# Recognition of a putative snRNP Sm-like protein by a minibinder

Target, a putative snRNP Sm-like protein: MELRPLDALNEARNKRVLLELKNGKQYIGKLKSFDIHINTVLEDAEEHVDGELKRKIGTTFIRGDTIILISIE

Starting binder, 76 residues: MKVLLIFNDRRRNRWIAVYVSPEEARKLTRAIRRAYNRGGRPTIVIRFRENGEIIVKIFTDSPDSDEEFEIDVDDD

Predicted complex (target, then binder):
Amino acid sequence: MELRPLDALNEARNKRVLLELKNGKQYIGKLKSFDIHINTVLEDAEEHVDGELKRKIGTTFIRGDTIILISIE
Amino acid sequence: MKVLLIFNDRRRNRWIAVYVSPEEARKLTRAIRRAYNRGGRPTIVIRFRENGEIIVKIFTDSPDSDEEFEIDVDDD
Repeated sequence: MELRPLDALNEARNKRVLLELKNGKQYIGKLKSFDIHINTVLEDAEEHVDGELKRKIGTTFIRGDTIILISIE
Repeated sequence: MKVLLIFNDRRRNRWIAVYVSPEEARKLTRAIRRAYNRGGRPTIVIRFRENGEIIVKIFTDSPDSDEEFEIDVDDD
């Protein structure tokens, strides 16, 4: 059965998600919005590198083409 | 407990959403991250089996760092 990614993201709205980026950084925050290209806006976002919190960013926009995967608990 | 992963399937040139166990999510995430950290632009290829398993192949610019593993997709 085929899974539809935009439907999955809609279910994850306002939940904390982890974004793994191509540059080796991880962003963890509340999924506020997204578009058909998986460009995303996170609230209360934190930047993690090698599993360690490096900084808190607040609201940030992440381009879909920089994202390797999104993990939602 | 299941973790929802959404990632890009390079062969199909589209995003794929799957539910996996937390252990499988960690293994896949770590493998993908390692591939990117080795440099280049890894290609991730995903195949679905009838029994609910998926096969994830990760190709890098260095063939000796290619990885393949199976994860159990639990949709229910």

In the starting complex, the binder's first strand paired with a target strand through backbone hydrogen bonds to Ile70 and Ile72. Binder Leu4 and Ile6 met the target's helix around Ala8, binder Trp15 lay against target Pro5, Ile38 and Ile67, and the binder's helix faced target Glu20, Lys22 and Ile68.

All structures and binding effects here are a model's estimates, not measurements. Each mutant was made from the current lead, initially the starting binder, and compared with it.

## 1. L4F and L5Y

Once L4F and L5Y were introduced, the binder was predicted to bind more loosely. In its first strand, Leu4 had fitted against target Ala8 and Ile72, and Leu5 against Ser71. The mutant could not be placed reliably. Aromatic rings may have crowded the paired strands, but neither mutation was tested alone.

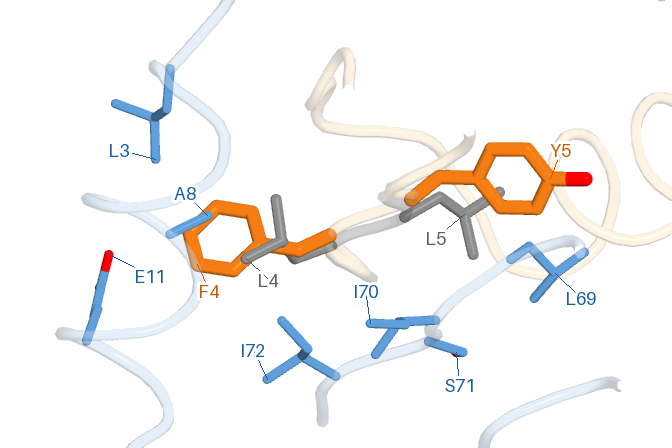
L4F and L5Y near target Ala8, Ser71 and Ile72, with old side chains gray, new ones orange and target residues blue. The close-ups each come from a single predicted structure, whose polar contacts are dashed; only those that persist from model to model count as bonds in the text.

## 2. A17E and V18S

For this binder, A17E with V18S hindered predicted binding. In its second strand, Ala17 had touched target Leu3, while Val18 had no regular partner. The mutant's position was uncertain. A charge beside leucine may have been unfavorable, or serine may have weakened the strand.

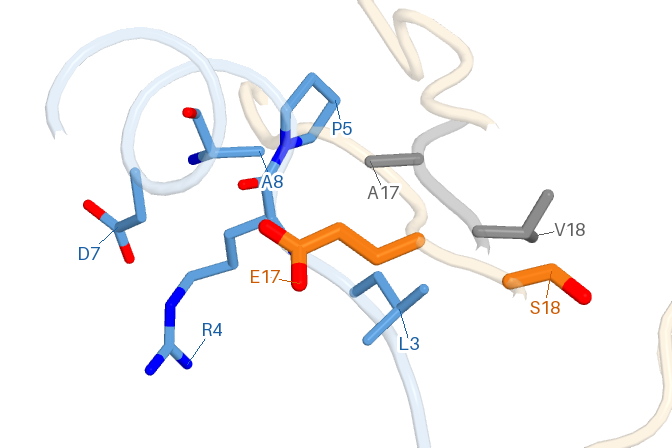
A17E and V18S, overlaid on the earlier design's pose, near target Leu3, Arg4 and Pro5.

## 3. R14F and I44V

For R14F with I44V, the model expected binding to fall. Binder Arg14, in the second strand, had only grazed target Glu2, and Ile44, in the third, Ile68. No dependable complex emerged, and such faint contacts do not explain the loss.

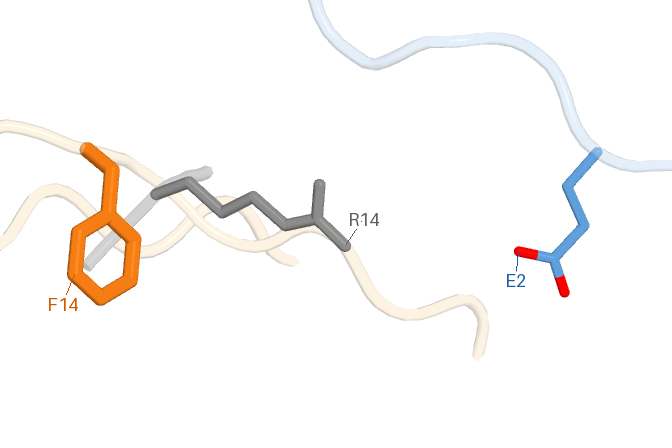
R14F beside target Glu2.

## 4. L5A and I44V

Predicted affinity following L5A and I44V was about unchanged, so the lead stayed. Binder Ala5 gave up leucine's contact with target Ser71 and only brushed Leu69 and Ile70, while Val44 lost touch with Ile68. This tolerance suggested that R14F had been the costlier mutation in mutant 3.

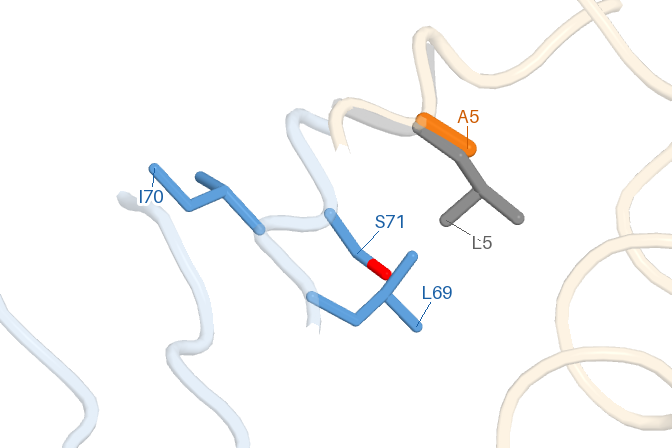
L5A beside target Leu69, Ile70 and Ser71.

## 5. T29R

With T29R, the binder was predicted to bind far more tightly, and this became the current lead. Thr29, on the binder's helix, had scarcely reached target Glu20 and Leu69. Arginine formed a salt bridge with Glu20 and lay against Leu18 and Leu69. Its long aliphatic stem and charged tip probably suited this patch, where hydrophobic residues adjoin an acid.

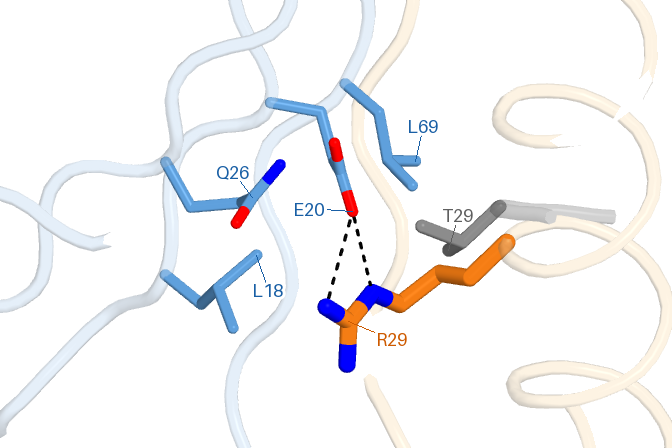
T29R among target Leu18, Glu20, Gln26 and Leu69.

## 6. L4N and R33W

Together, L4N and R33W severely hindered modelled binding. Binder Leu4 had covered target Ala8 and Ile72, and the helix residue Arg33 had hydrogen-bonded to the backbone of target Gly24. The model found no convincing arrangement for the mutant. Either polar asparagine on a hydrophobic patch or the bulky tryptophan could have been responsible.

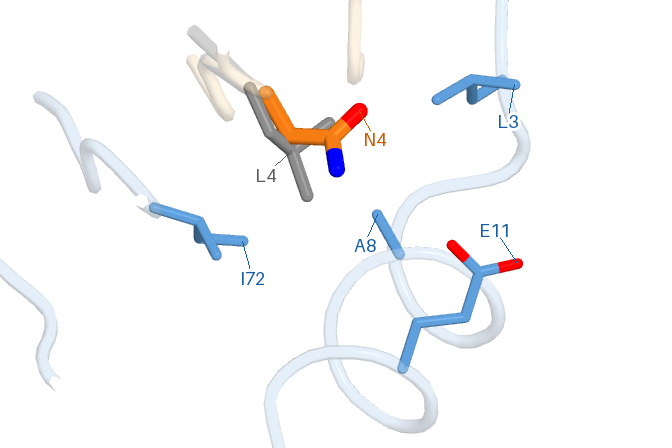
L4N near target Leu3, Ala8, Glu11 and Ile72.

## 7. N8Q

For N8Q, the model expected binding to hold, and the lead was kept. Both amides, in the binder's first strand, merely skimmed target Ile68, so the extra methylene apparently offered little.

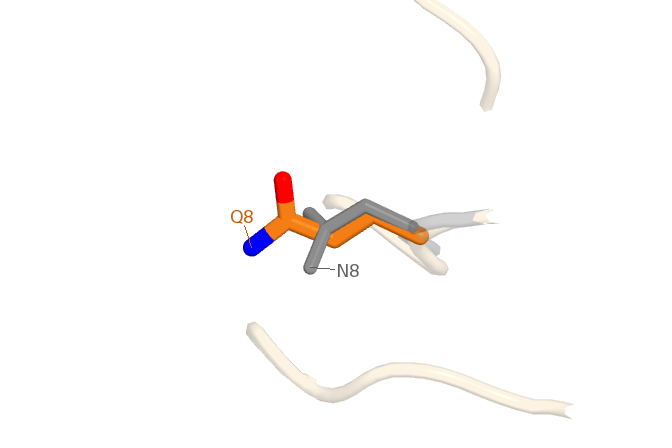
N8Q, with no target residue close enough to be drawn.

## 8. L4D and F7L

Computed affinity following L4D and F7L was lower. Binder Asp4 kept its backbone hydrogen bond and contact with target Ile72 but lost Ala8. Binder Leu7 met target Leu69 as phenylalanine had. The carboxylate on a nonpolar surface was the likelier, though unproven, cause.

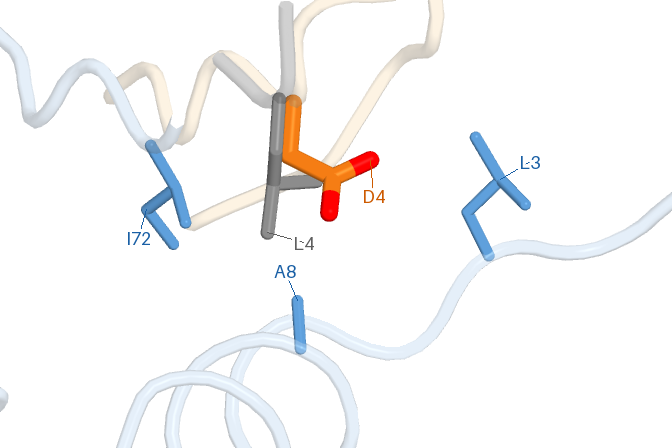
L4D near target Leu3, Ala8 and Ile72.

## 9. P42T and I44V

Once P42T and I44V were made, the binder was predicted to bind much more loosely. In the current lead, the loop residue Pro42 and nearby Ile44 both rested on target Ile68; neither replacement did. I44V had been tolerated in mutant 4, which points toward the proline, although Ile44 had been less engaged then.

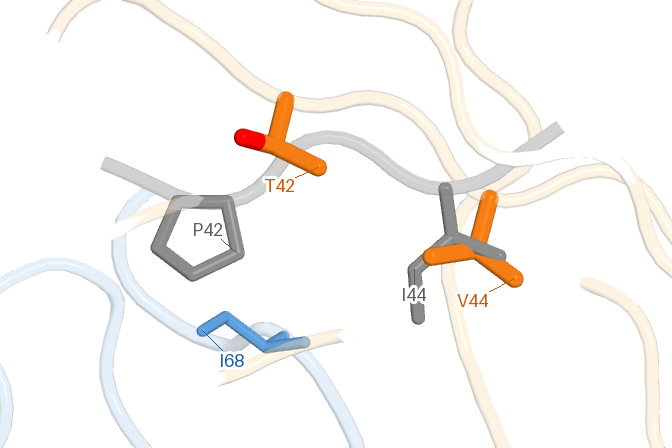
P42T and I44V beside target Ile68.

## 10. P22R and D76Q

The pair P22R and D76Q helped predicted binding and was carried forward. Neither binder position had held a lasting contact. Arg22, in the helix, now formed a salt bridge with the target's terminal Glu73, while Gln76 stayed unengaged. The new charge pair plausibly explained the gain, though it was not tested separately.

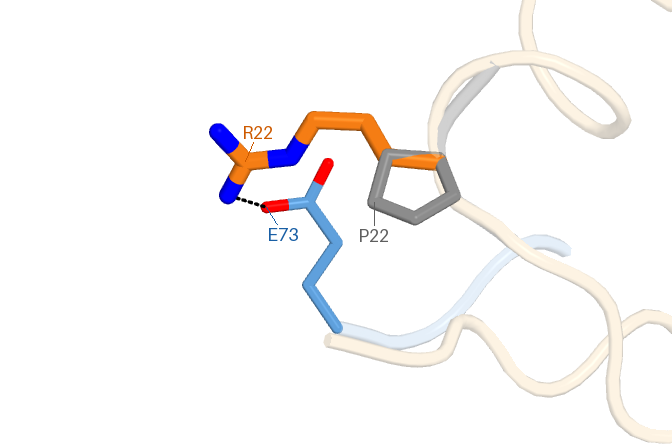
P22R beside target Glu73.

## 11. L4M and F7V

For L4M with F7V, the model expected binding to rise, and the mutant became the lead. Binder Met4 retained target Ala8 and Ile72 and also reached Leu3, perhaps through its flexibility. Val7, a good strand former, still touched target Leu69. Elsewhere, binder Arg12 gained a salt bridge with target Glu2.

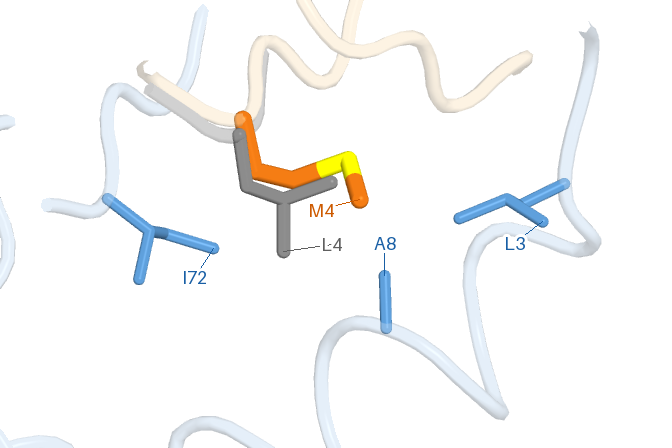
L4M near target Leu3, Ala8 and Ile72.

## 12. R12Y and L28E

Predicted affinity following R12Y and L28E was far lower. Binder Arg12, in a loop, had paired with target Glu2, and Leu28, in the helix, had lain against target Leu69. The mutant had no trustworthy placement. Removing a salt bridge and setting a charge against leucine could each have contributed.

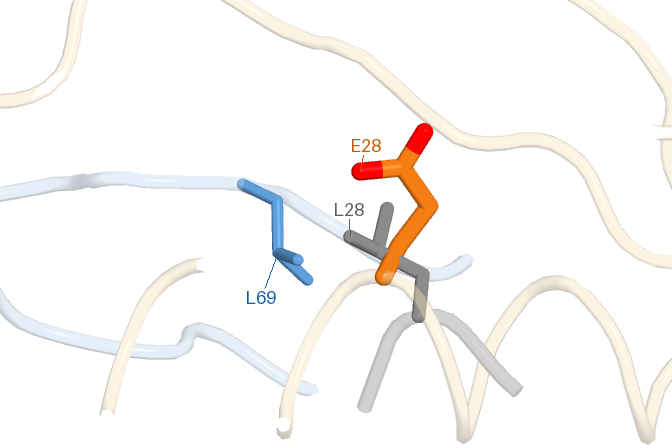
L28E beside target Leu69.

## 13. M4L and V7I

With M4L and V7I, the binder was predicted to bind more tightly, giving a new lead. Restored Leu4 gave up target Leu3, and Ile7 only lightly touched Ile68 and Leu69. However, binder Asn8 gained a backbone hydrogen bond with target Ile68, extending the strand pairing. Mutants 11 and 13 together amounted to F7I, so isoleucine was favored over phenylalanine, possibly because it supported that pairing.

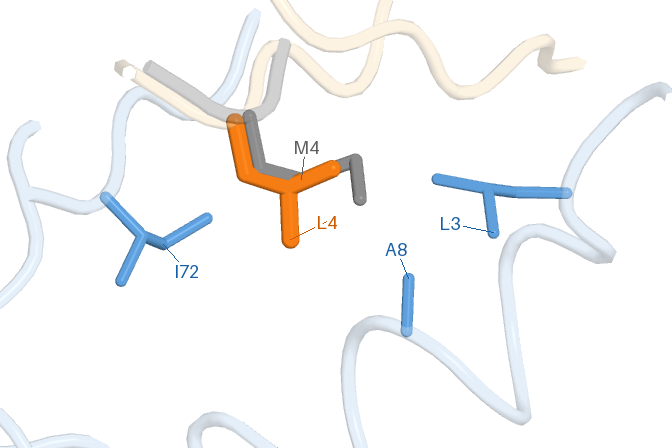
M4L near target Leu3, Ala8 and Ile72.

## 14. I6L and R10N

For this binder, I6L with R10N was roughly neutral in the model and was not retained. Binder Leu6 kept target Leu9 and the backbone bond to Ile70, exchanging Ala8 for Pro5. The hydrophobic site seemed to accept either isomer. Binder loop position 10 had no regular partner before or after.

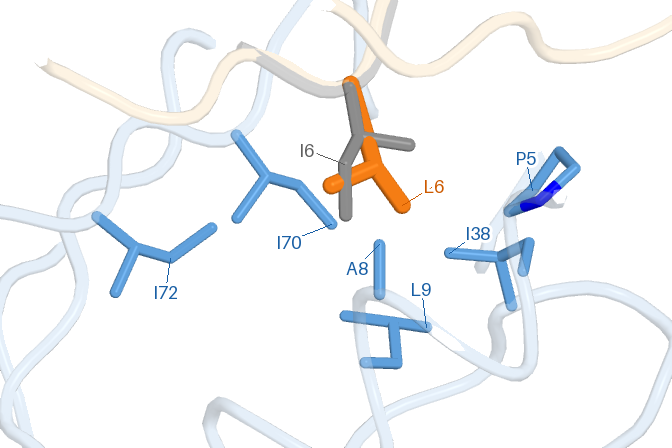
I6L among target Pro5, Ala8, Leu9 and Ile70.

## 15. I32V and V45E

For I32V with V45E, the model expected binding to rise, and both were kept. Val32, on the binder's helix, retained target Ile68 but lost Leu69. Position 45, in the third strand, stayed clear of the target. Binder Arg14 gained a salt bridge with target Glu2, but the mutated residues' own contacts did not explain the improvement.

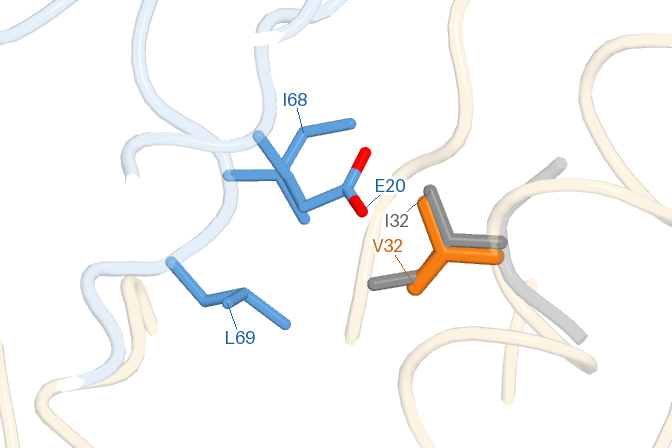
I32V near target Glu20, Ile68 and Leu69.

## 16. I6D and V18F

Modelled affinity following I6D and V18F was far lower. The binder shifted: Asp6 hydrogen-bonded through its backbone to target Ile68 instead of Ile70, and Leu4 lost Ala8 and Ile72. Binder Phe18, like valine, only skimmed the target's N-terminus. Avoiding a buried charge near target Leu9 may have forced the strand out of register.

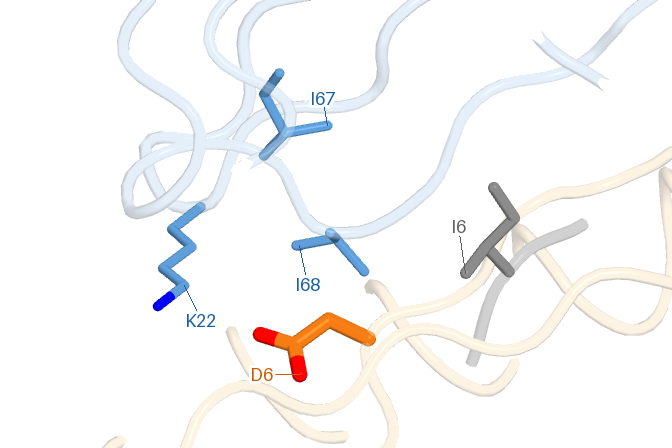
I6D near target Lys22, Ile67 and Ile68, with the old binder overlaid on the new pose.

## 17. M1G and W15F

Once M1G and W15F were introduced, the binder was predicted to bind about as before, and the lead stood. Binder Phe15 met target Pro5, Ile38 and Ile67 just as tryptophan had, suggesting that the smaller ring sufficed. The binder's first residue remained free of steady contacts.

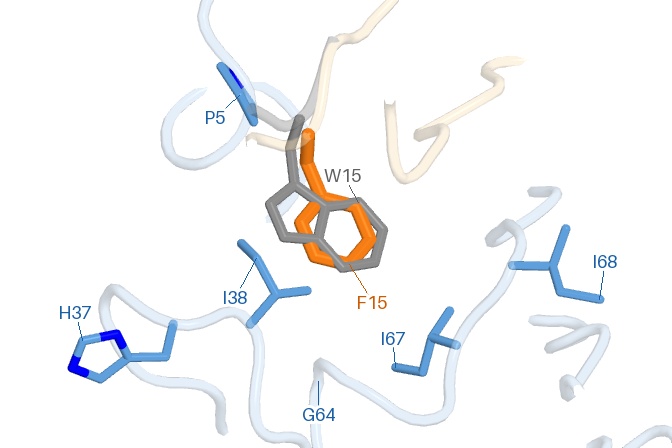
W15F among target Pro5, Ile38 and Ile67.

## 18. P42Y and F48R

Together, P42Y and F48R greatly hindered predicted binding. Binder Pro42 had nestled against target Lys22 and Ile68, whereas tyrosine hardly reached Ile68, and binder Ile44 lost that contact too. In the third strand, Arg48 only grazed target Glu2, against which phenylalanine had rested. As in mutant 9, proline may have been needed to shape the loop, though it was never replaced alone.

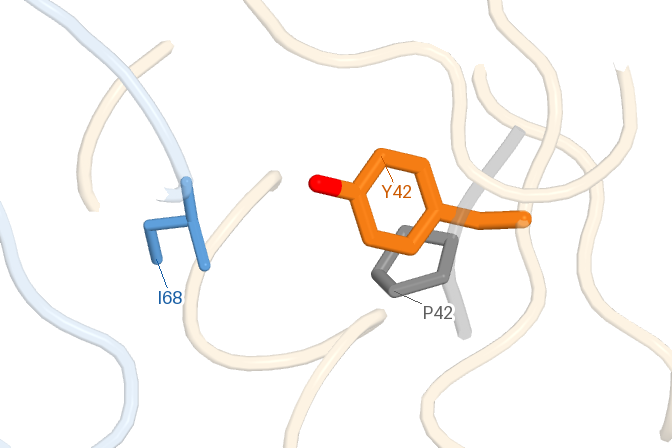
P42Y beside target Ile68, with the old binder overlaid on the new pose.

## The resulting design

The best design was mutant 15, carrying F7I, P22R, T29R, I32V, V45E and D76Q. Its interface was modelled with confidence, and it was predicted to bind far better than the starting binder.

Final sequence: MKVLLIINDRRRNRWIAVYVSREEARKLRRAVRRAYNRGGRPTIEIRFRENGEIIVKIFTDSPDSDEEFEIDVDDQ

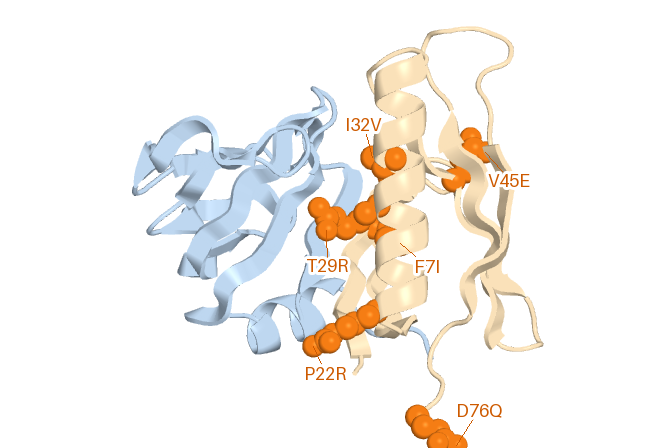
The whole final complex, with the target pale blue, the binder pale orange and side chains that differ from the start as orange spheres.

## What this target wants

The predictions favored a binder strand pairing through positions 4, 6 and 8 with target Ile72, Ile70 and Ile68. They favored aliphatic side chains along it: leucine or methionine at 4, isoleucine or leucine at 6, and isoleucine at 7. Either tryptophan or phenylalanine served at binder position 15, over target Pro5, Ile38 and Ile67, while binder Leu28, Val32, Pro42 and Ile44 covered target Leu69 and Ile68.

Around this hydrophobic center, the model favored arginines facing target acids. The clearest case was binder Arg29 with Glu20, followed by Arg22 with Glu73 and Arg14 with Glu2.

The predictions argued against polar or aromatic residues at binder position 4, acids at 6, 17 or 28, and replacing Pro42, although each of these was tested only alongside another mutation.